The target is the CRISPR-associated endoribonuclease Cas2 from Alphaproteobacteria: MALFVISYDLHNQRDYPRIWQRLEELGAAKLLESLWLLDINNSTTEVRDHLKSYIDQDDSLAVIELKQGSMWATVRAMPNGINWLKQHLRS

The starting binder is a 118-residue nanobody: QVQLQESGGGLVQPGGSLRLSCAASGSTFSIKAMGWYRQVPGKERELVATITNDGRTNFADSARGRFTISRGNAKNTVYLQMNNLKPEDTAVYYCWSVYRRGGIYLTWGQGTQVTVSS

Structure prediction before any mutation:
């Protein structure tokens, strides 16, 4: 089991970017408009390579692994993301 | 560990049809979503179609209207029906699955070649 922060910069504006549905299918939780949290049993590079297929060639993507027990703080973040943080990063 | 087995690829003429199948097997798992992507050598992978456990589907623009995706009776199998095939559909088609087995996993098959010869 590994925990990830995923963030992207999308240049082509869509009402529903392709990466959103894929992140939802992976069970990710949206914390901010372009920042998601994910618990999945894959490597950092596997997650990056999979998600890369759902952004455009001029877009950017970062996948960063979180340690268990990492501290967090938010202001006006989305409820599903806050619930994810409480569930996975509170000891 | 869940394994995916693709079948149904091959050579077809433009305008023809193929049906790809992918079966998930392994011990004690539940499928959350399955789908297909394709890759032409030297190019990035392209989403083709996705189907979730509750039946929601999504398609790439290049596939919409020509391809359909469905699940089998046990919901551990996915089918991709490809109609009106074009040379640009030539690629290796990979089945992928998101499944739960204690945690969430993403896995891929080995791929099946589809060649549309003009």
């Amino acid at each position: 089991m590994a925990l990830f922060v995923i963030s992207y910069d999308l240049h082509n504006q869509r009402d529903y970017p392709r990466i959103w549905q894929r992140l939802e299918e992976l069970g990710a939780a949206k914390l901010l408009e372009s920042l998601w949290l994910l618990d999945i049993n894959n490597s950092t590079t596997e997650v990056r390579d999979h998600l890369k297929s759902y952004i455009d060639q001029d877009d950017s993507l970062a996948v960063i692994e979180l340690k268990q027990g990492s501290m967090w703080a938010t202001v006006r973040a989305m409820p599903n993301g806050i619930n994810w943080l409480k569930q996975h990063l509170r000891s | 560990q869940v394994q995916l087995q693709e079948s149904g690829g091959g050579l077809v003429q433009p305008g023809g049809s193929l049906r790809l199948s992918c079966a998930a097997s392994g011990s004690t798992f539940s499928i959350k979503a399955m789908g297909w992507y394709r890759q032409v050598p030297g190019k990035e992978r392209e989403l083709v179609a996705t189907i979730t456990n509750d039946g929601r589907t999504n398609f790439a623009d290049s596939a919409r209207g020509r391809f359909t995706i469905s699940r089998g009776n046990a919901k551990n199998t996915v089918y991709l029906q490809m109609n009106n095939l074009k040379p640009e559909d030539t690629a290796v088609y990979y089945c992928w699955s998101v499944y739960r087995r204690g945690g969430i996993y993403l896995t891929w098959g080995q791929g099946t070649q589809v060649t549309v010869s003009s």

Numbering is sequential along each chain, not by an antibody scheme. The site spans a helical stretch of the target around Gln21 to Leu26, a strand and loop at Ile40 to Asn42, and a helical face bearing Glu46, His50 and Tyr54. The binder's CDR2 faces Gln21 and Glu25, its CDR3 runs past Leu26, Ile40 and Asn41, and its framework meets Glu46 and Tyr54. All mutations are in the binder. The structures and effects on binding are a prediction model's best guesses, and none has been measured.

## Mutant 1: positions 33, 105 and 106

With lysine in place of Ala33, tryptophan in place of Tyr105 and glutamine in place of Leu106, affinity will probably decrease. Ala33 in CDR1 only grazes the target's Glu25, while in CDR3 Tyr105 rests on its Asn41 and Leu106 on its Leu26 and His50. The mutant cannot be placed reliably. Added bulk or a lost hydrophobic contact could be responsible, and the starting design stays.

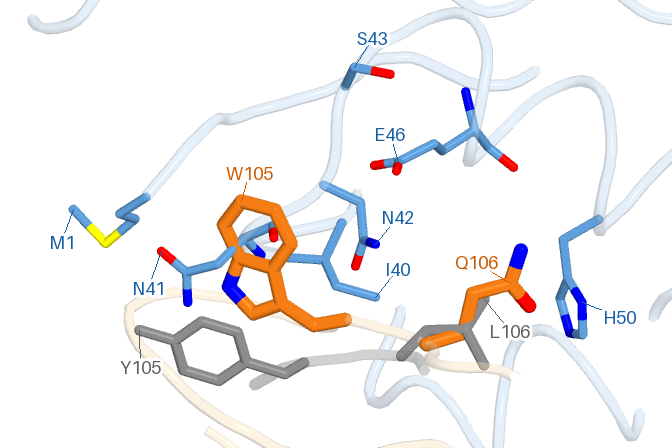
Glutamine at 106 and tryptophan at 105, laid onto the earlier pose near target Asn41, Asn42 and His50, with old side chains gray, new ones orange and target residues blue. Here and below, any dashes link polar atoms that lie close in one sampled model; some don't hold up in repeat predictions, and the text doesn't count them.

## Mutant 2: positions 58, 104 and 105

Introduced together, aspartate in place of Asn58, alanine in place of Ile104 and phenylalanine in place of Tyr105 give a greatly improved predicted affinity. Position 58 in CDR2 trades a hydrogen bond to the target's Gln21 for a salt bridge with its Arg18. Ala104 keeps its predecessor's contacts with target Ile40 and Asn41, adding packing on Leu26 and a backbone hydrogen bond to Asp39. A smaller side chain may let the backbones pair more closely. Phe105 still rests on Asn41. Elsewhere, binder Thr50 gains a hydrogen bond to target Tyr54, and binder Trp96 leaves target Arg22. The credit cannot be divided, and all three mutations are carried forward.

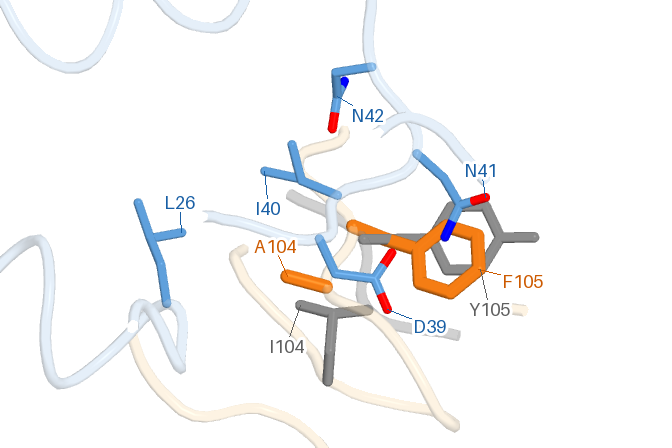
Alanine at 104 and phenylalanine at 105 beside target Leu26, Asp39, Ile40 and Asn41.

## Mutant 3: position 103

With serine in place of Gly103, the binder is predicted to underperform the best design so far. This CDR3 glycine only brushes the target's Asp39 and Asn41, whereas serine hydrogen-bonds to Asp39 and touches Met1. The added contacts do not explain the loss. Perhaps the loop needs glycine's backbone freedom, and glycine stays.

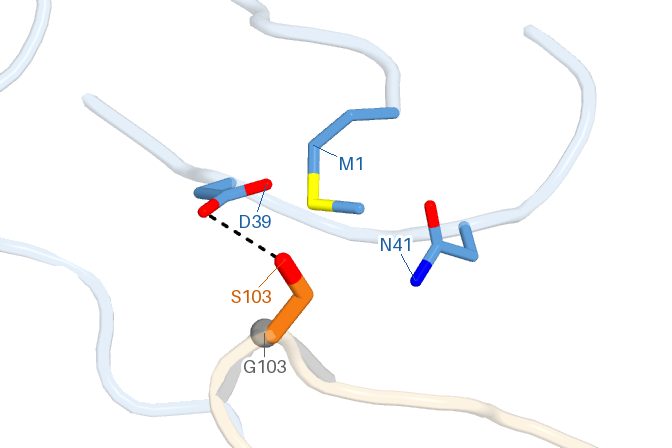
Serine at 103 with target Met1, Asp39 and Asn41.

## Mutant 4: position 100

In the model, lysine in place of Arg100 appears to compromise binding. The CDR3 arginine lies against the target's Leu26, while lysine only skims its Gly27, although binder Trp96 regains target Arg22. Both side chains are positive, so charge alone seems insufficient. Arginine is retained.

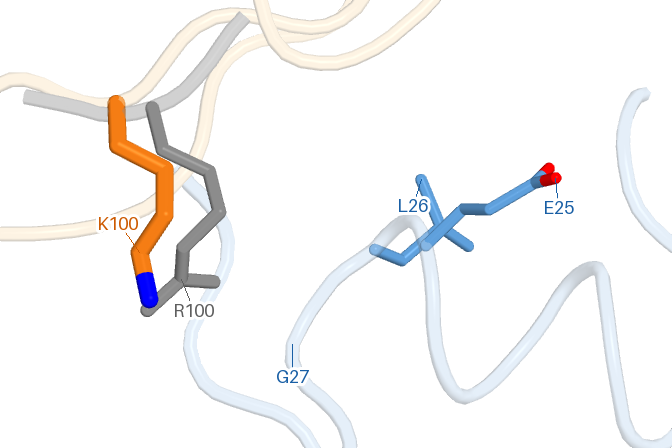
Lysine at 100 near target Glu25, Leu26 and Gly27.

## Mutant 5: positions 58, 100 and 104

Valine in place of Asp58, lysine in place of Arg100 and proline in place of Ala104 are together computed to reduce affinity sharply. No dependable complex emerges. Valine cannot form the salt bridge to the target's Arg18, and proline lacks the amide hydrogen used in backbone pairing. Either could add to the cost already seen with lysine. None is kept.

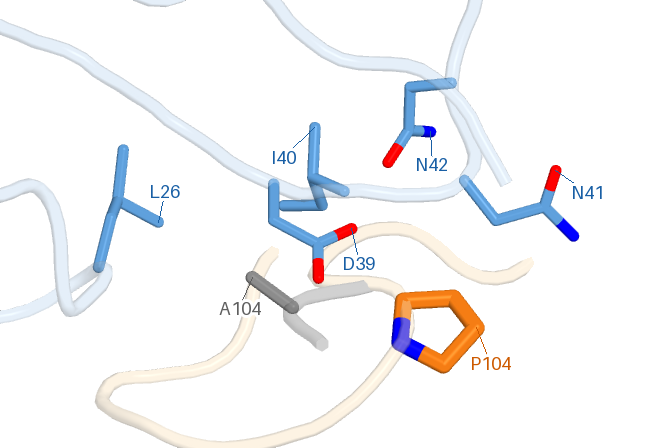
Proline at 104 beside target Asp39, Ile40 and Asn41.

## Mutant 6: position 52

According to the prediction, serine in place of Thr52 makes the binder much better at holding the target. The CDR2 threonine only leans on the target's Glu25, but serine hydrogen-bonds to Gln21, Arg22 and Glu25. Binder Arg56 also settles against Gln21. Dropping the methyl group probably lets the hydroxyl turn toward these polar side chains. This becomes the best design so far.

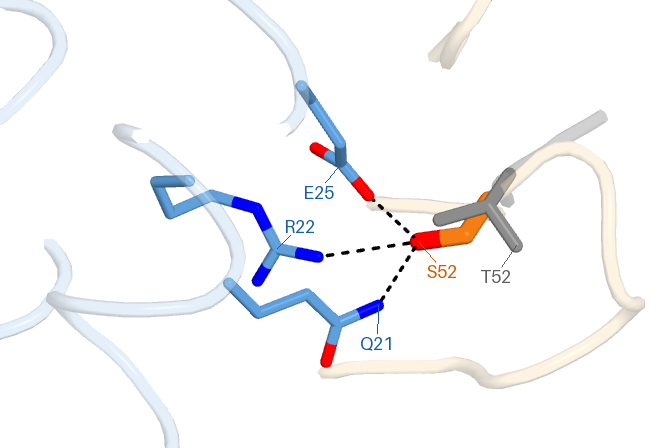
Serine at 52 among target Gln21, Arg22 and Glu25.

## Mutant 7: positions 33, 104 and 106

With tyrosine in place of Ala33 and isoleucine in place of both Ala104 and Leu106, affinity will probably fall steeply. The model finds no convincing arrangement. Previously, Ala104 paired with the backbone of target Asp39 and Asn41, and Leu106 met target Asn42 and His50. Branching next to the backbone may disturb this stretch, or tyrosine may crowd the target's Glu25. All three are dropped.

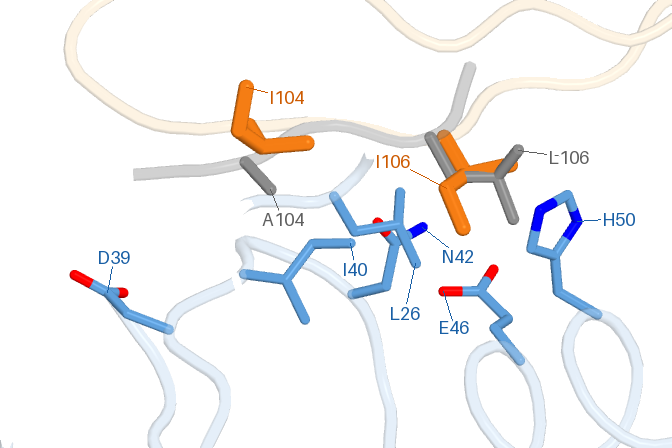
Isoleucines at 104 and 106 near target Leu26, Ile40, Asn42 and His50.

## Mutant 8: positions 56 and 96

Threonine in place of Arg56 and leucine in place of Trp96 give an improved computed affinity. In CDR2, position 56 still packs on the target's Gln21 but gives up its hydrogen bond, and binder Asp54 now makes one. In CDR3, leucine hardly reaches the target's His50, on which tryptophan rested. Binder Val98 gains target Arg22 and binder Leu106 gains target Ile40, while binder Ser52 keeps only its bond to Glu25. The smaller side chains may allow the interface to resettle, though neither can be credited alone. Both are carried forward.

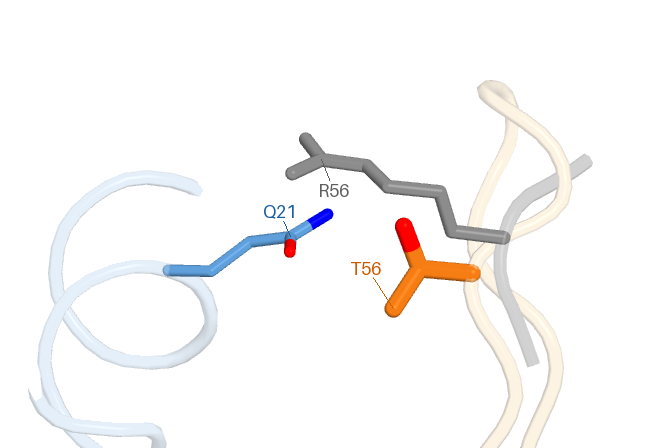
Threonine at 56 against target Gln21.

## Mutant 9: position 50

With arginine in place of Thr50, the binder is expected to fall far short of the best design so far. The CDR2 threonine hydrogen-bonds to the target's Tyr54, and the mutant has no trustworthy pose. A long, positive side chain probably fits poorly here, near the target's Arg22. Threonine stays.

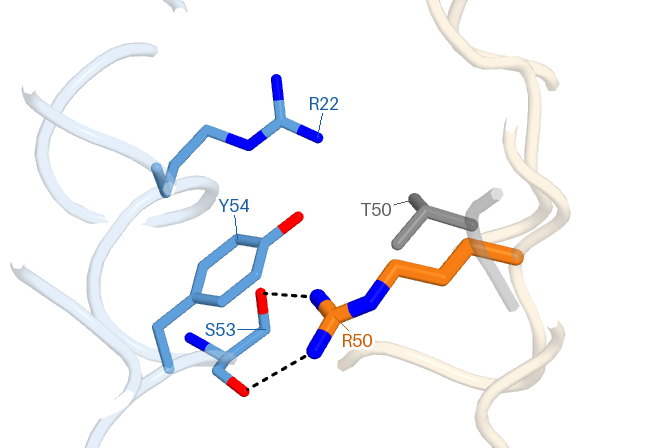
Arginine at 50 with target Arg22, Ser53 and Tyr54.

## Mutant 10: position 100

In the prediction, methionine in place of Arg100 appears to weaken binding. Methionine keeps the contact with the target's Leu26 but loses Gly27. Binder Lys32 and Val98 also leave target Glu25 and Arg22, respectively. Hydrophobic length alone seems not to replace arginine, which remains.

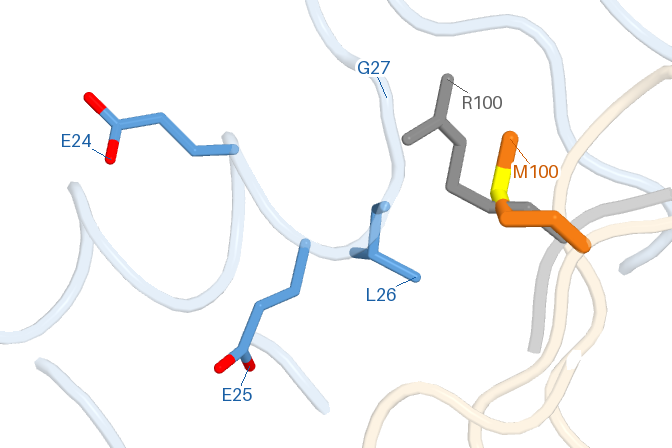
Methionine at 100 beside target Glu25, Leu26 and Gly27.

## Mutant 11: position 52

Proline in place of Ser52 is modelled as an affinity-reducing change. Without a hydroxyl, the hydrogen bond to the target's Glu25 disappears and only faint contacts remain. Binder Asp54 and Thr56 lose target Gln21, and a new bond from binder Tyr37 to target Tyr54 apparently fails to compensate. Serine is kept.

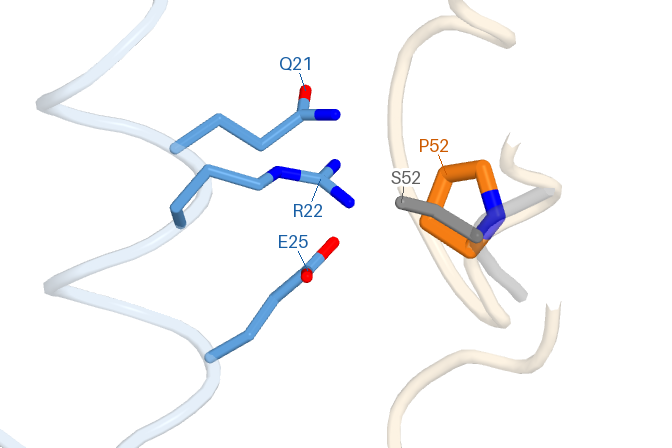
Proline at 52 facing target Gln21, Arg22 and Glu25.

## Mutant 12: position 96

According to the prediction, threonine in place of Leu96 makes the binder much worse at holding the target. The complex can no longer be modelled with confidence, which leucine's slight contact with target His50 does not explain. Both tryptophan and leucine are accommodated, so a sizeable hydrophobic residue may support CDR3. Leucine stays.

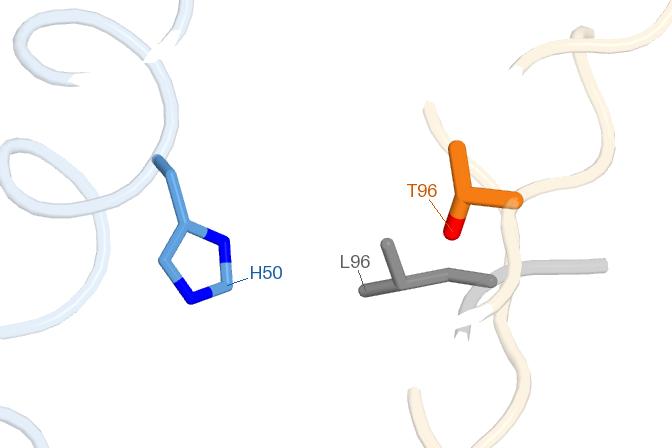
Threonine at 96 near target His50.

## Mutant 13: position 103

With tryptophan in place of Gly103, affinity will probably drop substantially. Glycine sits lightly by the target's Met1 and Asp39, and the mutant yields no reliable pose. Taken with the serine result, this suggests that the loop needs flexibility here or has little room. Glycine is retained.

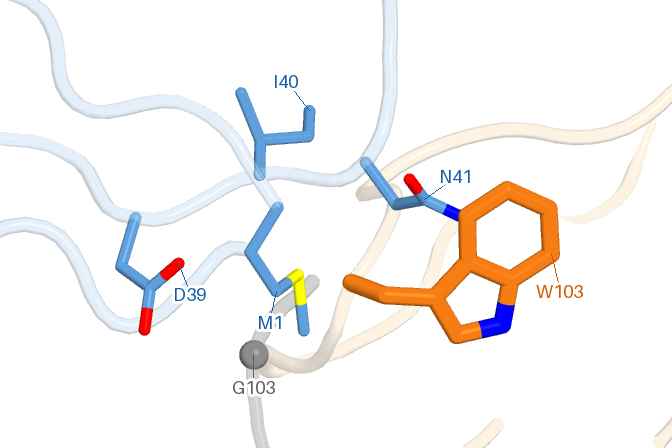
Tryptophan at 103, laid onto the earlier pose near target Met1, Asp39 and Asn41.

## Mutant 14: positions 56 and 100

Isoleucine in place of Thr56 and valine in place of Arg100 give a severely compromised predicted affinity. Isoleucine still rests on the target's Gln21, whose hydrogen bond passes from binder Asp54 to Ser52. Valine, like methionine, holds target Leu26 but misses Gly27. These modest shifts hardly account for so large a loss, and the mutations cannot be separated. Neither is kept.

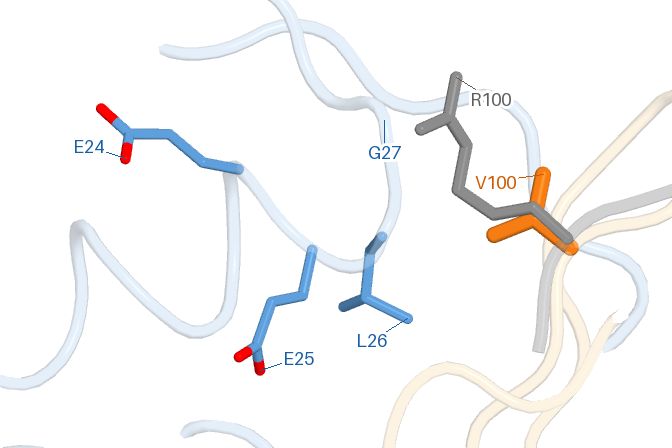
Valine at 100 beside target Glu25, Leu26 and Gly27.

## Mutant 15: positions 50, 104 and 106

With arginine in place of Thr50, glycine in place of Ala104 and tyrosine in place of Leu106, the binder is predicted to trail the best design so far by a wide margin. No credible complex forms. Glycine removes the methyl that faces target Leu26 and Ile40, and tyrosine may crowd target His50. However, arginine at 50 does comparable damage alone, so little is learned about the other two. All are discarded.

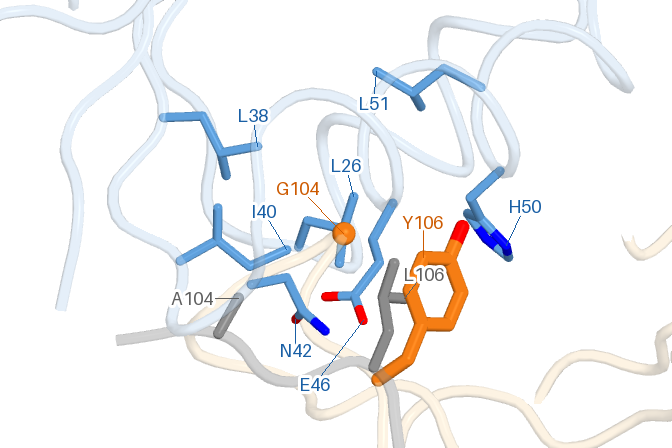
Glycine at 104 and tyrosine at 106, laid onto the earlier pose near target Leu26, Ile40 and His50.

## Mutant 16: position 56

In the model, serine in place of Thr56 appears to be neutral. Packing on the target's Gln21 gives way to a hydrogen bond with it, apparently an even trade. Threonine stays.

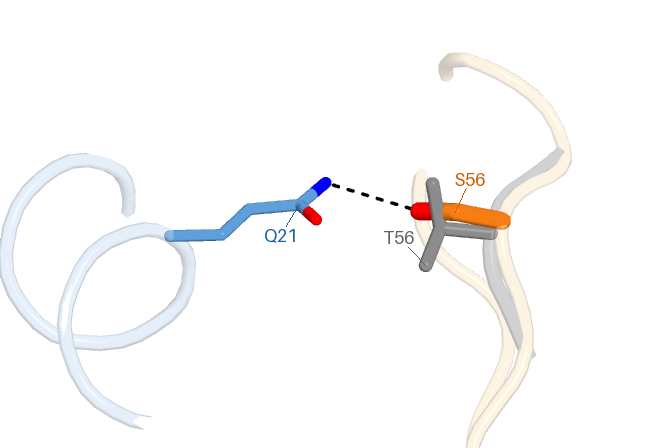
Serine at 56 beside target Gln21.

## The resulting design

The overall best is mutant 8, which carries Ser52, Thr56, Asp58, Leu96, Ala104 and Phe105. It has a confidently modelled interface and is predicted to bind far better than the start.

Its sequence is: QVQLQESGGGLVQPGGSLRLSCAASGSTFSIKAMGWYRQVPGKERELVATISNDGTTDFADSARGRFTISRGNAKNTVYLQMNNLKPEDTAVYYCLSVYRRGGAFLTWGQGTQVTVSS

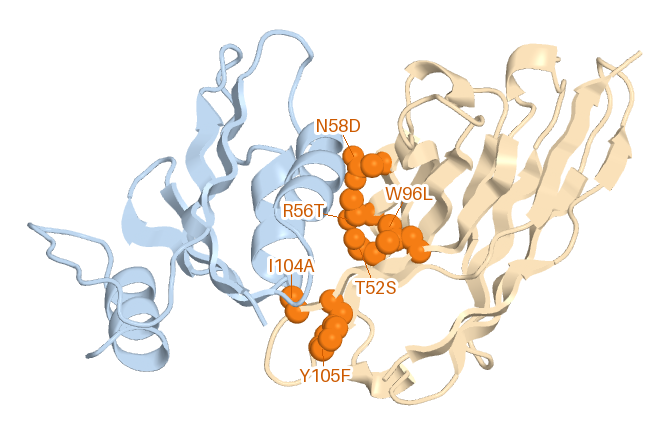
The final complex, with the target pale blue, the binder pale orange and side chains that differ from the start as orange spheres.

## What this target wants

The predictions favor small polar residues in CDR2: Thr50 bonding to target Tyr54, Ser52 to target Glu25, and Asp54 with threonine or serine at 56 meeting target Gln21. Binder Asp58 ends up against Tyr54, so its earlier salt bridge is not a lasting feature.

In CDR3, they favor a hydrophobic residue such as leucine at 96, arginine at 100 over target Leu26 and Gly27, and glycine at 103. Ala104 pairs with the backbone of target Asp39 and Asn41, Phe105 covers Asn41, and Leu106 fits among target Ile40, Asn42 and His50, though these three positions were only changed in combinations. The binder's framework completes the interface, with Tyr37 and Leu47 at target His50, Glu44 forming a salt bridge to target Lys52, and Trp108 on target Glu46.

The predictions argue against arginine at 50, proline at 52, threonine at 96, lysine or methionine at 100, and serine or tryptophan at 103. They also suggest caution with any disturbance of the backbone pairing around 104.